Engineer: The target is the replicative helicase loader/inhibitor from Priestia: MKKIEVIDLLDHLSRIYLGRFKPDERTLDAWYFHLASEKKDEIFNNLKAYVAINKFPPVVSDLLSNQSNLRYFDFDKNFSSGGLDNESKD

The starting nanobody, numbered sequentially along its chain, is: QVQLQESGGGLVQAGGSLRLSCAASGSTISNYPVGWYRQAPGKQRELVAVIGPRFTYLADSVKGRFTISRDNAKNTVYLQMDSLRPEDTAVYYCNAIDGFENGLDYWGQGTQVTVSS

Predicted complex (target, then binder):
Amino acid sequence: MKKIEVIDLLDHLSRIYLGRFKPDERTLDAWYFHLASEKKDEIFNNLKAYVAINKFPPVVSDLLSNQSNLRYFDFDKNFSSGGLDNESKD
Amino acid sequence: QVQLQESGGGLVQAGGSLRLSCAASGSTISNYPVGWYRQAPGKQRELVAVIGPRFTYLADSVKGRFTISRDNAKNTVYLQMDSLRPEDTAVYYCNAIDGFENGLDYWGQGTQVTVSS
């Protein structure tokens, strides 16, 4: 994601959660560190889904596609390969 | 659709000031982030400043010297550039994005800023 897109995301959260989410420049730096390698469309779609049902602002990990990773980590990866995912990529 | 027009560039002595304008037409930009980028000859385009509806960002290289502001009545974003240095010489581009509704990414044509020593 571009930095301006992360700013767009943080601004949108500020609008939705009002006084519960107050990003500053350090918030931008921290979120950009985790989101820079992510795809914009995936993160914005995750945000839309999250804010539809949650009363409290997300942390950055709530917007990552890691819900599938948590399922992998808890079931498939811990039993099949000794901890880490080593499956071949396509 | 949105059209962006930059203005206010020119030649200025080091230590001087310029104010760039990014005027939008076609739709209001008051709810979208608007950024200023610059590109010096032989360098990559870099983000200088962003203004969202509630949030601003300034690159470290321009903090304390540049200010970004918005006039919603004129549908215009301003970059106030003070204490200009020769290394601020670049073409400055205005960019507006709408990542939520339309995935839109609008660019102006650019305005030249030249800072003489």

Analyst: Every structure and binding effect here comes from computation, not experiment.

Engineer: The first round gives the nanobody phenylalanine in place of Leu58 in CDR2, plus leucine for Ile97, histidine for Phe100 and serine for Gly103 in CDR3. What happens?

Analyst: The set is predicted to diminish binding. Neither it nor the starting design has a reliable placement on the target, so contacts cannot say why. The start remains the best design so far.

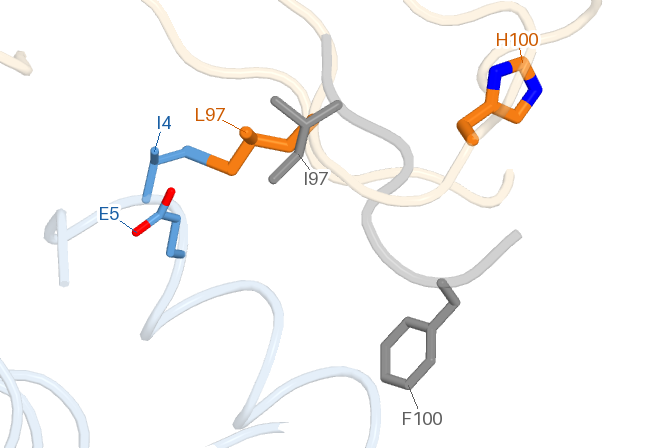
His100 and Leu97 near target Ile4 and Glu5, with the old binder overlaid on the new pose, old side chains gray, new ones orange and target residues blue. Each close-up shows one of several predicted models, with close polar atoms joined by dashes; the discussion ignores those that don't recur across predictions.

Engineer: What about glycine in place of Asn102, in CDR3?

Analyst: No real change in binding is predicted. The nanobody's position stays uncertain, and the mutation is not kept.

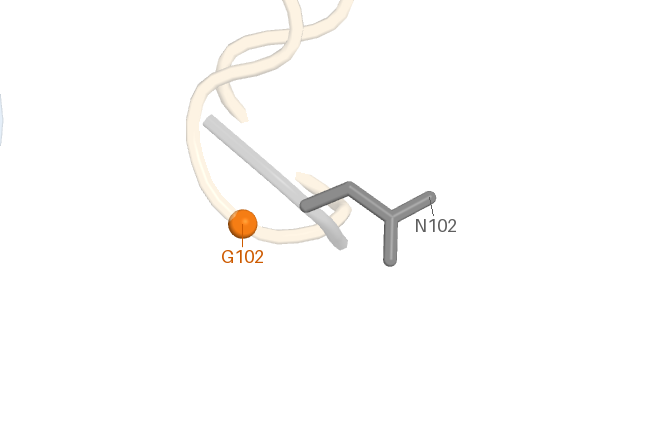
Glycine in place of Asn102, with no target residue close enough to draw.

Engineer: Next come threonine in place of Gly52, isoleucine for Phe55 and phenylalanine for Tyr57 in CDR2, with valine for Phe100.

Analyst: Together they are predicted to boost binding, and a well-defined complex appears. Thr52 rests against the target's Asp11, Ile55 against its Leu10 and Pro23, and Phe57 against its Lys3, Ile7 and Leu28. Val100 meets target Asp8, His12 and Phe44, while its backbone hydrogen-bonds to Asp8 and Lys48. Nonpolar side chains plausibly suit these largely helical, partly hydrophobic patches, though no single mutation can take the credit. All four carry forward.

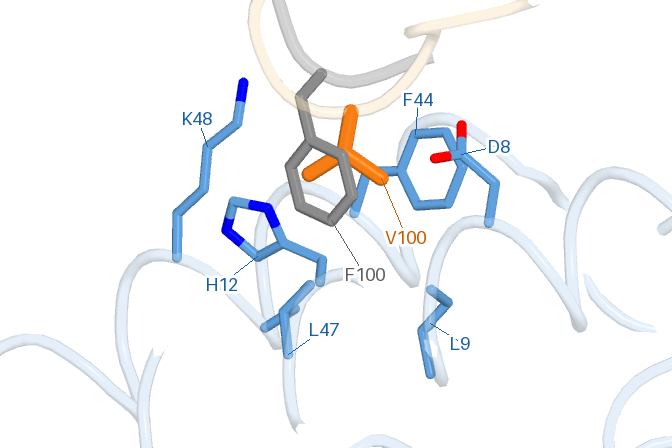
Valine in place of Phe100, beside target Asp8, His12, Phe44 and Lys48.

Engineer: On that design, how do aspartate in place of Glu101 and glycine in place of Asn102 fare?

Analyst: The pair is predicted to be helpful and joins the best design so far. Glu101 lay against target His12, whereas Asp101 only grazes Lys48; position 102 has no lasting contact either way. Elsewhere, the nanobody's Arg54 gains contact and a backbone hydrogen bond with target Asp11, and its Pro33 meets Ile4. Its Tyr37 leaves Ile4, Gly99 loses a backbone hydrogen bond to Asp8, and Val100 loses its packing there. The benefit may come from this resettling.

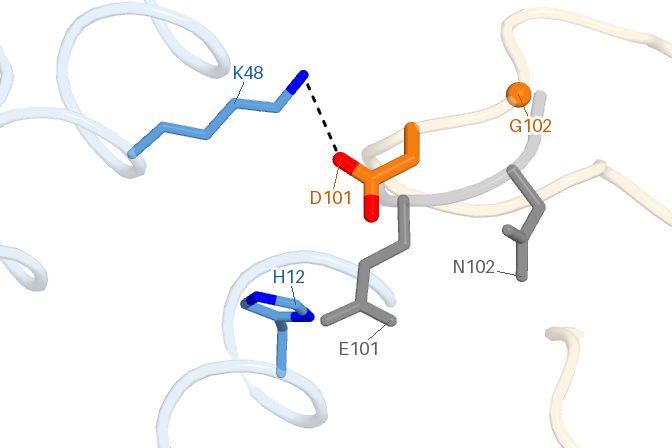
Aspartate for Glu101 and glycine for Asn102, with target His12 and Lys48.

Engineer: Now take phenylalanine in place of Val50 in CDR2, leucine for Phe57, tyrosine for Ile97 and isoleucine for Gly99.

Analyst: That is predicted to diminish binding sharply, leaving no trustworthy complex. Val50 was touching target Ile4 and Ile7, Phe57 covered Lys3, Ile7 and Leu28, Ile97 met Ile4, Glu5 and Asp8, and Gly99 brushed Asp8 and Phe44. Three larger side chains may crowd this surface, but the culprit is not isolated.

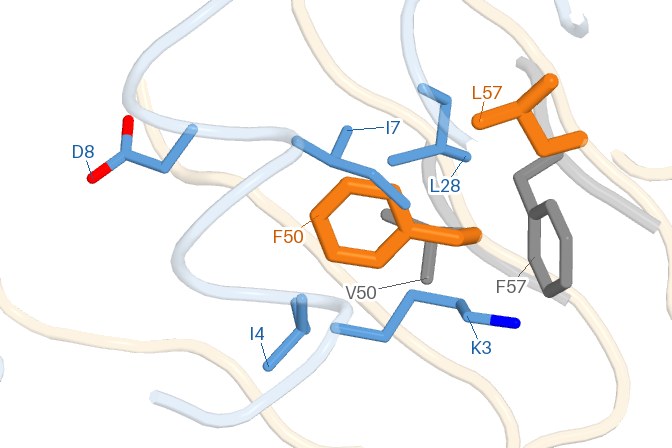
Leucine for Phe57 and phenylalanine for Val50, overlaid on the earlier pose near target Lys3, Ile4, Ile7 and Leu28.

Engineer: And proline in place of Thr52, with valine for Ile55?

Analyst: These are predicted to be very harmful, and the placement becomes unreliable. Thr52 was hydrogen-bonding to target Asp11, which proline cannot do. Valine also offers less surface to target Ile7, Leu10 and Asp11 than Ile55 did. Either loss could matter.

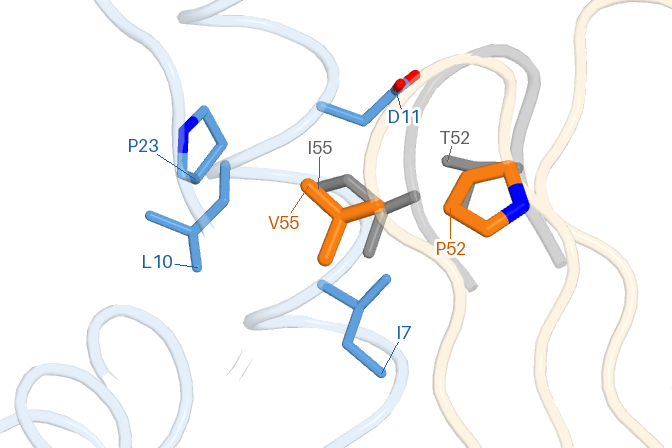
Valine for Ile55 and proline for Thr52, with target Ile7, Leu10, Asp11 and Pro23.

Engineer: What does arginine in place of Thr52 do alone?

Analyst: It is predicted to diminish binding greatly, with no dependable pose. A positive charge might seem ideal for target Asp11, but threonine already sits against that residue and hydrogen-bonds to it. There is probably no room for a long side chain.

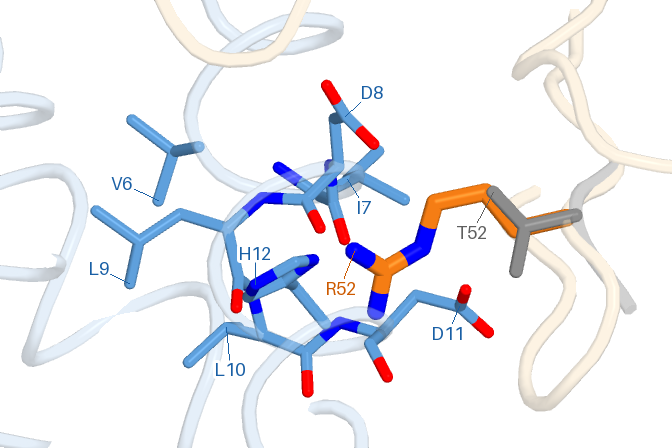
Arginine in place of Thr52, overlaid on the earlier pose near target Ile7, Asp8 and Asp11.

Engineer: Back in CDR3, consider arginine in place of Gly99 and leucine for Val100.

Analyst: The combination is predicted to be harmful. Arg99 makes no lasting contact, where glycine skimmed target Asp8 and Phe44. Leu100 keeps only Phe44, giving up valine's contacts with target His12, Leu47 and Lys48 and its backbone hydrogen bond to Asp8. The loop seems to sit less closely, despite a new hydrogen bond from the nanobody's Arg54 to target Ser14.

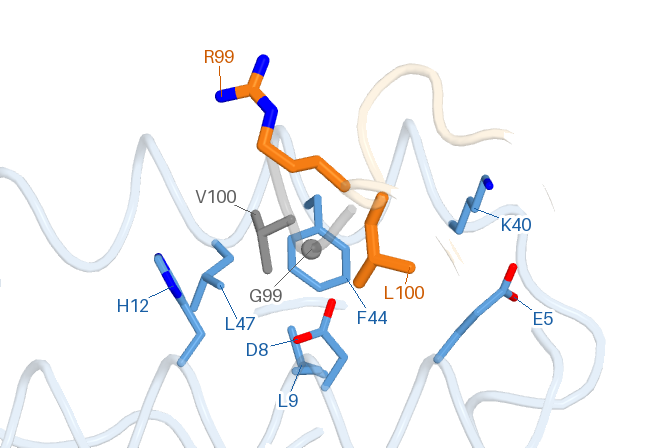
Leucine for Val100 and arginine for Gly99, with target Asp8, His12, Phe44 and Leu47.

Engineer: This round stays within CDR2: phenylalanine in place of Val50, arginine for Thr52, histidine for Pro53 and tyrosine for Phe57.

Analyst: They are predicted to diminish binding severely, and no clear binding position survives. Val50 and Phe57 had flanked target Ile7, Thr52 held Asp11, and Pro53 lightly touched Asp11 and Arg15. Arg52 alone was similarly damaging, so this says little about the other three.

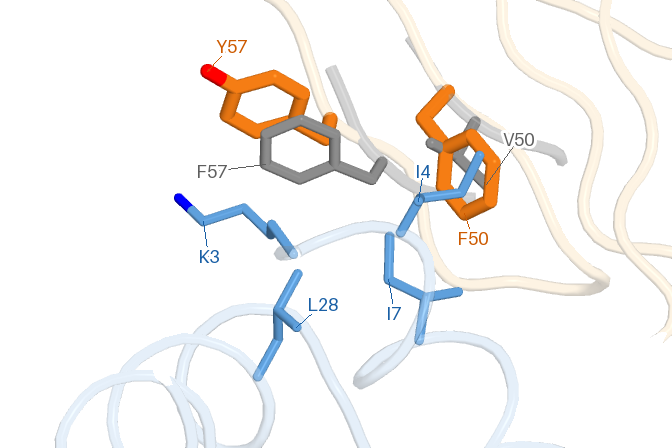
Tyrosine for Phe57 and phenylalanine for Val50, with target Lys3, Ile4, Ile7 and Leu28.

Engineer: How about lysine in place of Pro53, with aspartate for Asn95, isoleucine for Gly99 and glutamine for Asp105 in CDR3?

Analyst: This set is predicted to be harmful, and the nanobody shifts. Ile99 does gain contact with target Ile4, Glu5 and Phe44, plus a backbone hydrogen bond to Asp8. But Gln105 loses the salt bridge to target Lys2, Asp95 loses a faint touch on Ile4, and Lys53 merely grazes Asp11. The nanobody's Arg54 reaches target Lys22 and Pro23, while its Thr52 stops hydrogen-bonding to Asp11. The new contacts apparently fail to repay the losses.

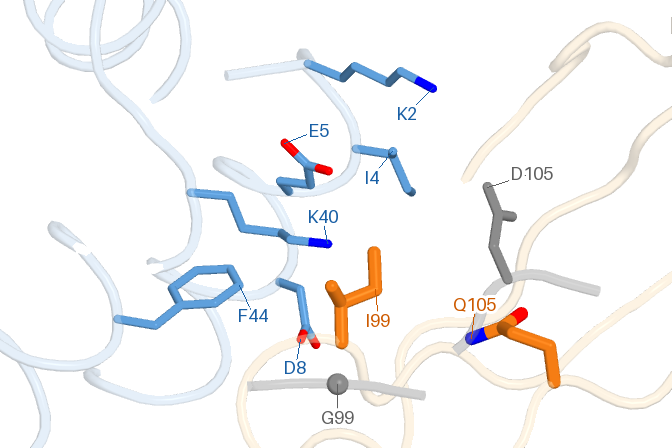
Isoleucine for Gly99 and glutamine for Asp105, with target Lys2, Ile4, Asp8 and Phe44.

Engineer: What comes of threonine in place of Asp101?

Analyst: It is predicted to be harmless, without any gain, so Asp101 stays. Its faint contact with target Lys48 disappears. The nanobody's Gly99 regains its backbone hydrogen bond to Asp8, while Pro33 and Arg54 lose some packing. The charge at 101 appears dispensable.

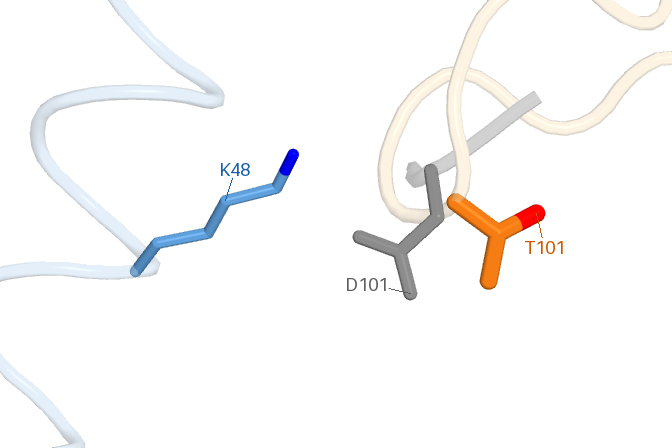
Threonine in place of Asp101, near target Lys48.

Engineer: And lysine in place of Thr52?

Analyst: Lysine is predicted to be very harmful, leaving the complex ill-defined. As with arginine, a charge opposite to target Asp11 seems no substitute for threonine's compact fit and hydrogen bond.

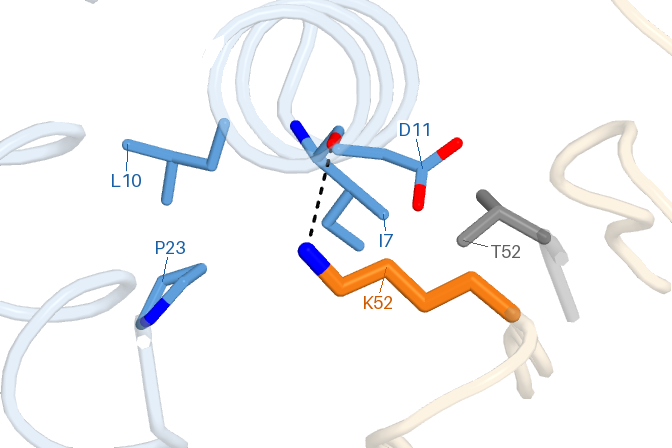
Lysine in place of Thr52, with target Ile7, Leu10, Asp11 and Pro23.

Engineer: In CDR1, what about alanine in place of Pro33?

Analyst: That is predicted to boost binding greatly, giving a new best design so far. Proline touched target Ile4 and Asp8; alanine touches only Asp8. The nanobody's Pro53 now leans on target Arg15, and its Asp98 hydrogen-bonds to His12, although it also nears the like-charged Asp8. Arg54 loses packing with target Asp11, and Asp105 its salt bridge to Lys2. Removing the rigid ring may let the loops settle better, but the contacts do not explain so large a gain.

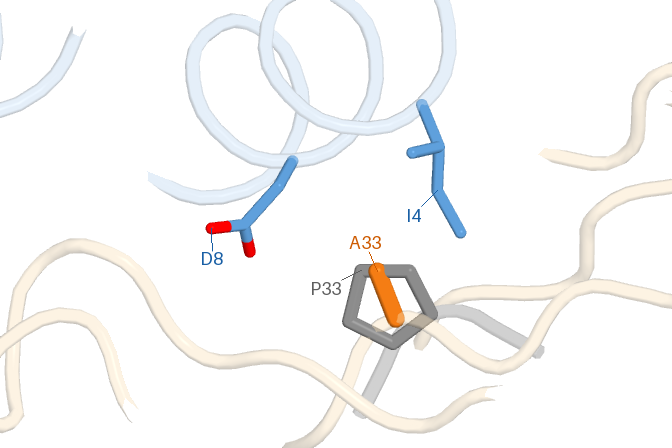
Alanine in place of Pro33, with target Ile4 and Asp8.

Engineer: With Ala33 kept, take phenylalanine in place of Arg54 and serine for Asp105.

Analyst: The two are predicted to diminish binding. Phe54 preserves the backbone hydrogen bond to target Asp11 and the contacts with Ser14 and Arg15, and adds Leu18. The nanobody's Asn31 also gains a backbone hydrogen bond to Arg15, while Ser105 loses only a slight touch on Lys2. These contacts do not account for the decline.

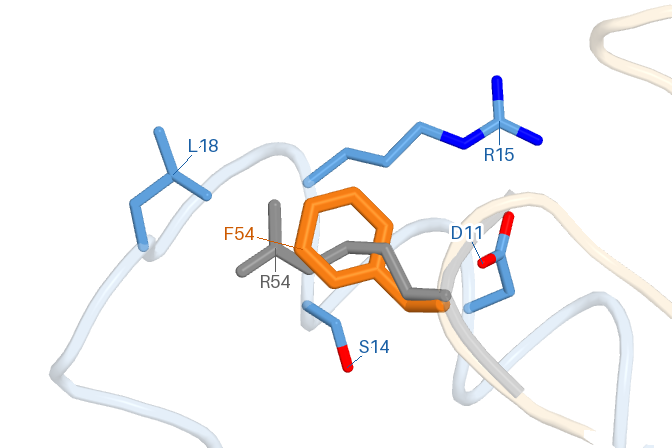
Phenylalanine in place of Arg54, with target Asp11, Ser14, Arg15 and Leu18.

Engineer: How does tyrosine in place of Thr52 fare?

Analyst: It is predicted to diminish binding drastically, with no credible placement. Tyrosine retains a hydroxyl, but on a large ring that probably cannot fit where threonine bonds to target Asp11.

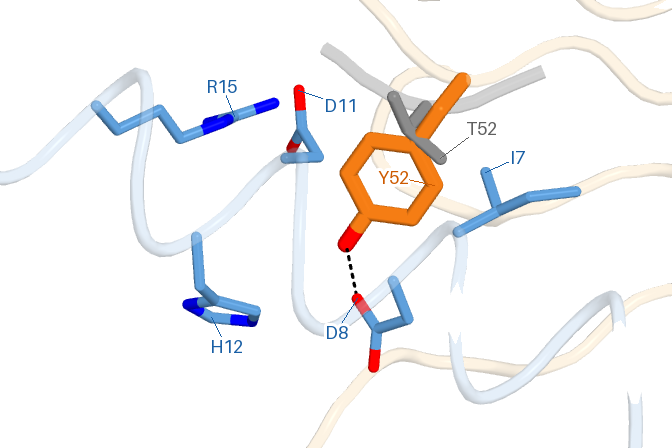
Tyrosine in place of Thr52, with target Ile7, Asp8, Asp11 and Arg15.

Engineer: What about leucine in place of Val100 by itself?

Analyst: Predicted binding is essentially unchanged, so valine stays. Leucine keeps target His12 and Phe44 and extends to Leu47 and Lys48, suggesting this patch accepts either size. That casts suspicion on Arg99 in the earlier pairing, although that design still had Pro33.

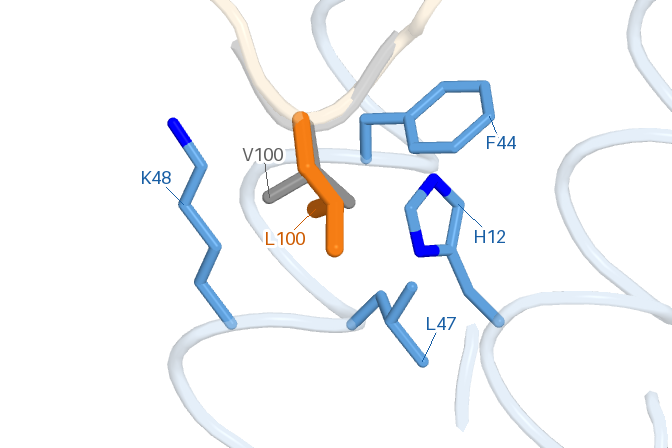
Leucine in place of Val100, with target His12, Phe44, Leu47 and Lys48.

Engineer: And leucine in place of Ile97, with aspartate for Leu104, both in CDR3?

Analyst: They are predicted to be harmless but no better, and are not kept. Leu97 meets target Ile4, Glu5 and Asp8 just as isoleucine did, and neither residue at 104 holds a contact. The nanobody's Val100 gains a backbone hydrogen bond to target Lys48, and its Asp105 a salt bridge to Lys2, to no evident benefit.

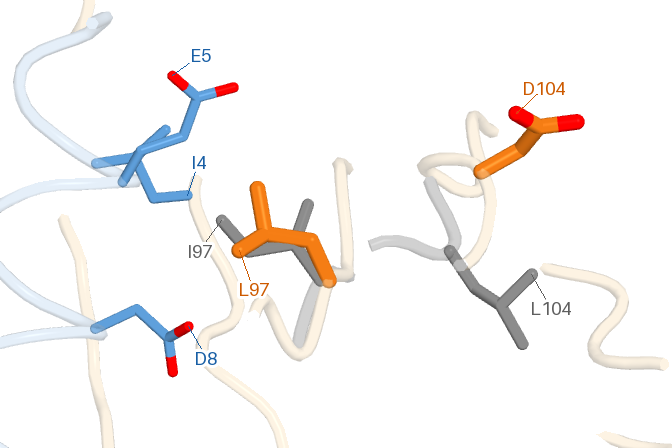
Leucine for Ile97 and aspartate for Leu104, with target Ile4, Glu5 and Asp8.

Engineer: Now aspartate in place of Asn31 in CDR1, asparagine for Thr52, leucine for Asp98 and aspartate for Gly99.

Analyst: This group is predicted to be extremely harmful, and the pose becomes uncertain. Asn31 only brushed target Arg15, but the others made hydrogen bonds: Thr52 to Asp11, Asp98 to His12, and Gly99's backbone to Asp8. Asp99 could also repel target Asp8. Blame cannot be assigned to one mutation.

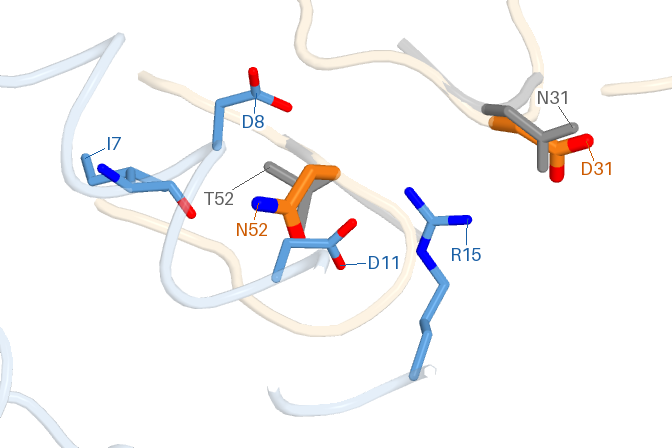
Asparagine for Thr52 and aspartate for Asn31, overlaid on the earlier pose near target Asp8, Asp11 and Arg15.

Engineer: What does glutamate in place of Asp98 do?

Analyst: It is predicted to diminish binding. Glu98 escapes the like charge of target Asp8 but loses the hydrogen bond to His12, and a restored salt bridge from the nanobody's Asp105 to target Lys2 does not compensate. With charge unchanged, side-chain length is the likely issue.

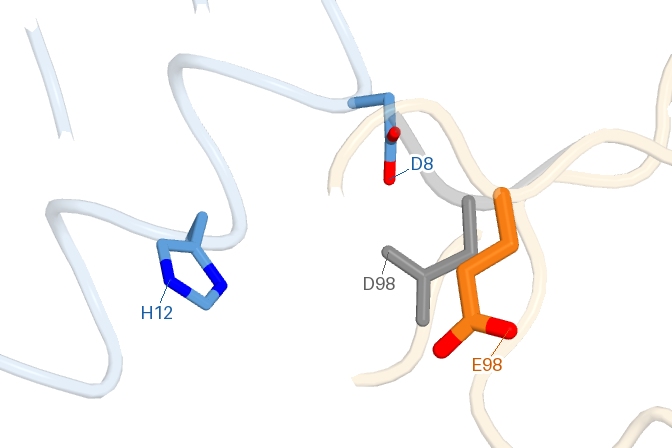
Glutamate in place of Asp98, with target Asp8 and His12.

Engineer: Which design is best overall?

Analyst: The one carrying Ala33, Thr52, Ile55, Phe57, Val100, Asp101 and Gly102. It has a confidently modelled interface and is predicted to bind far better than the start: QVQLQESGGGLVQAGGSLRLSCAASGSTISNYAVGWYRQAPGKQRELVAVITPRITFLADSVKGRFTISRDNAKNTVYLQMDSLRPEDTAVYYCNAIDGVDGGLDYWGQGTQVTVSS

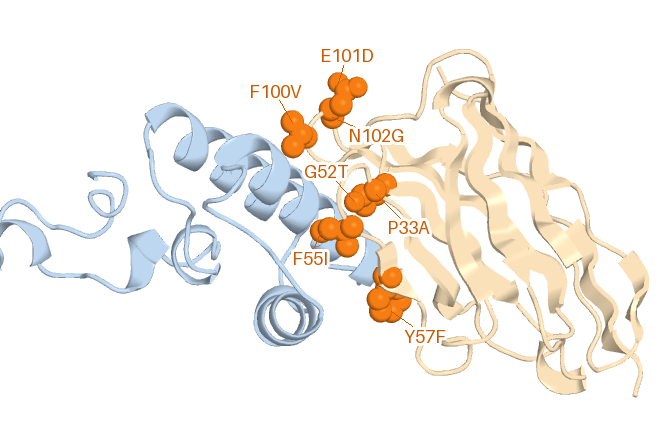
The whole final complex, target pale blue and nanobody pale orange, with side chains that differ from the start as orange spheres.

Engineer: So what does this target want from a binder?

Analyst: The predictions favor a close fit along the target helix running from Lys3 to Arg15. In CDR2, they favor compact, hydrogen-bonding threonine at 52 against target Asp11. Nonpolar Val50, Ile55 and Phe57 surround target Ile7, though none was tested alone, and Arg54's backbone adds another bond to Asp11. In CDR1, alanine is strongly preferred to proline at 33.

In CDR3, they favor isoleucine or leucine at 97 beside target Ile4, short aspartate at 98 for His12, and valine or leucine at 100 against His12 and Phe44. Gly99 bonds to target Asp8 through its backbone, and every combination replacing it fared worse. Positions 101 and 104 look more forgiving.

The main thing to avoid is a long or bulky side chain at 52, even one whose charge complements the target. Lengthening Asp98 is also disfavored, and extra contacts alone are no promise of better predicted binding.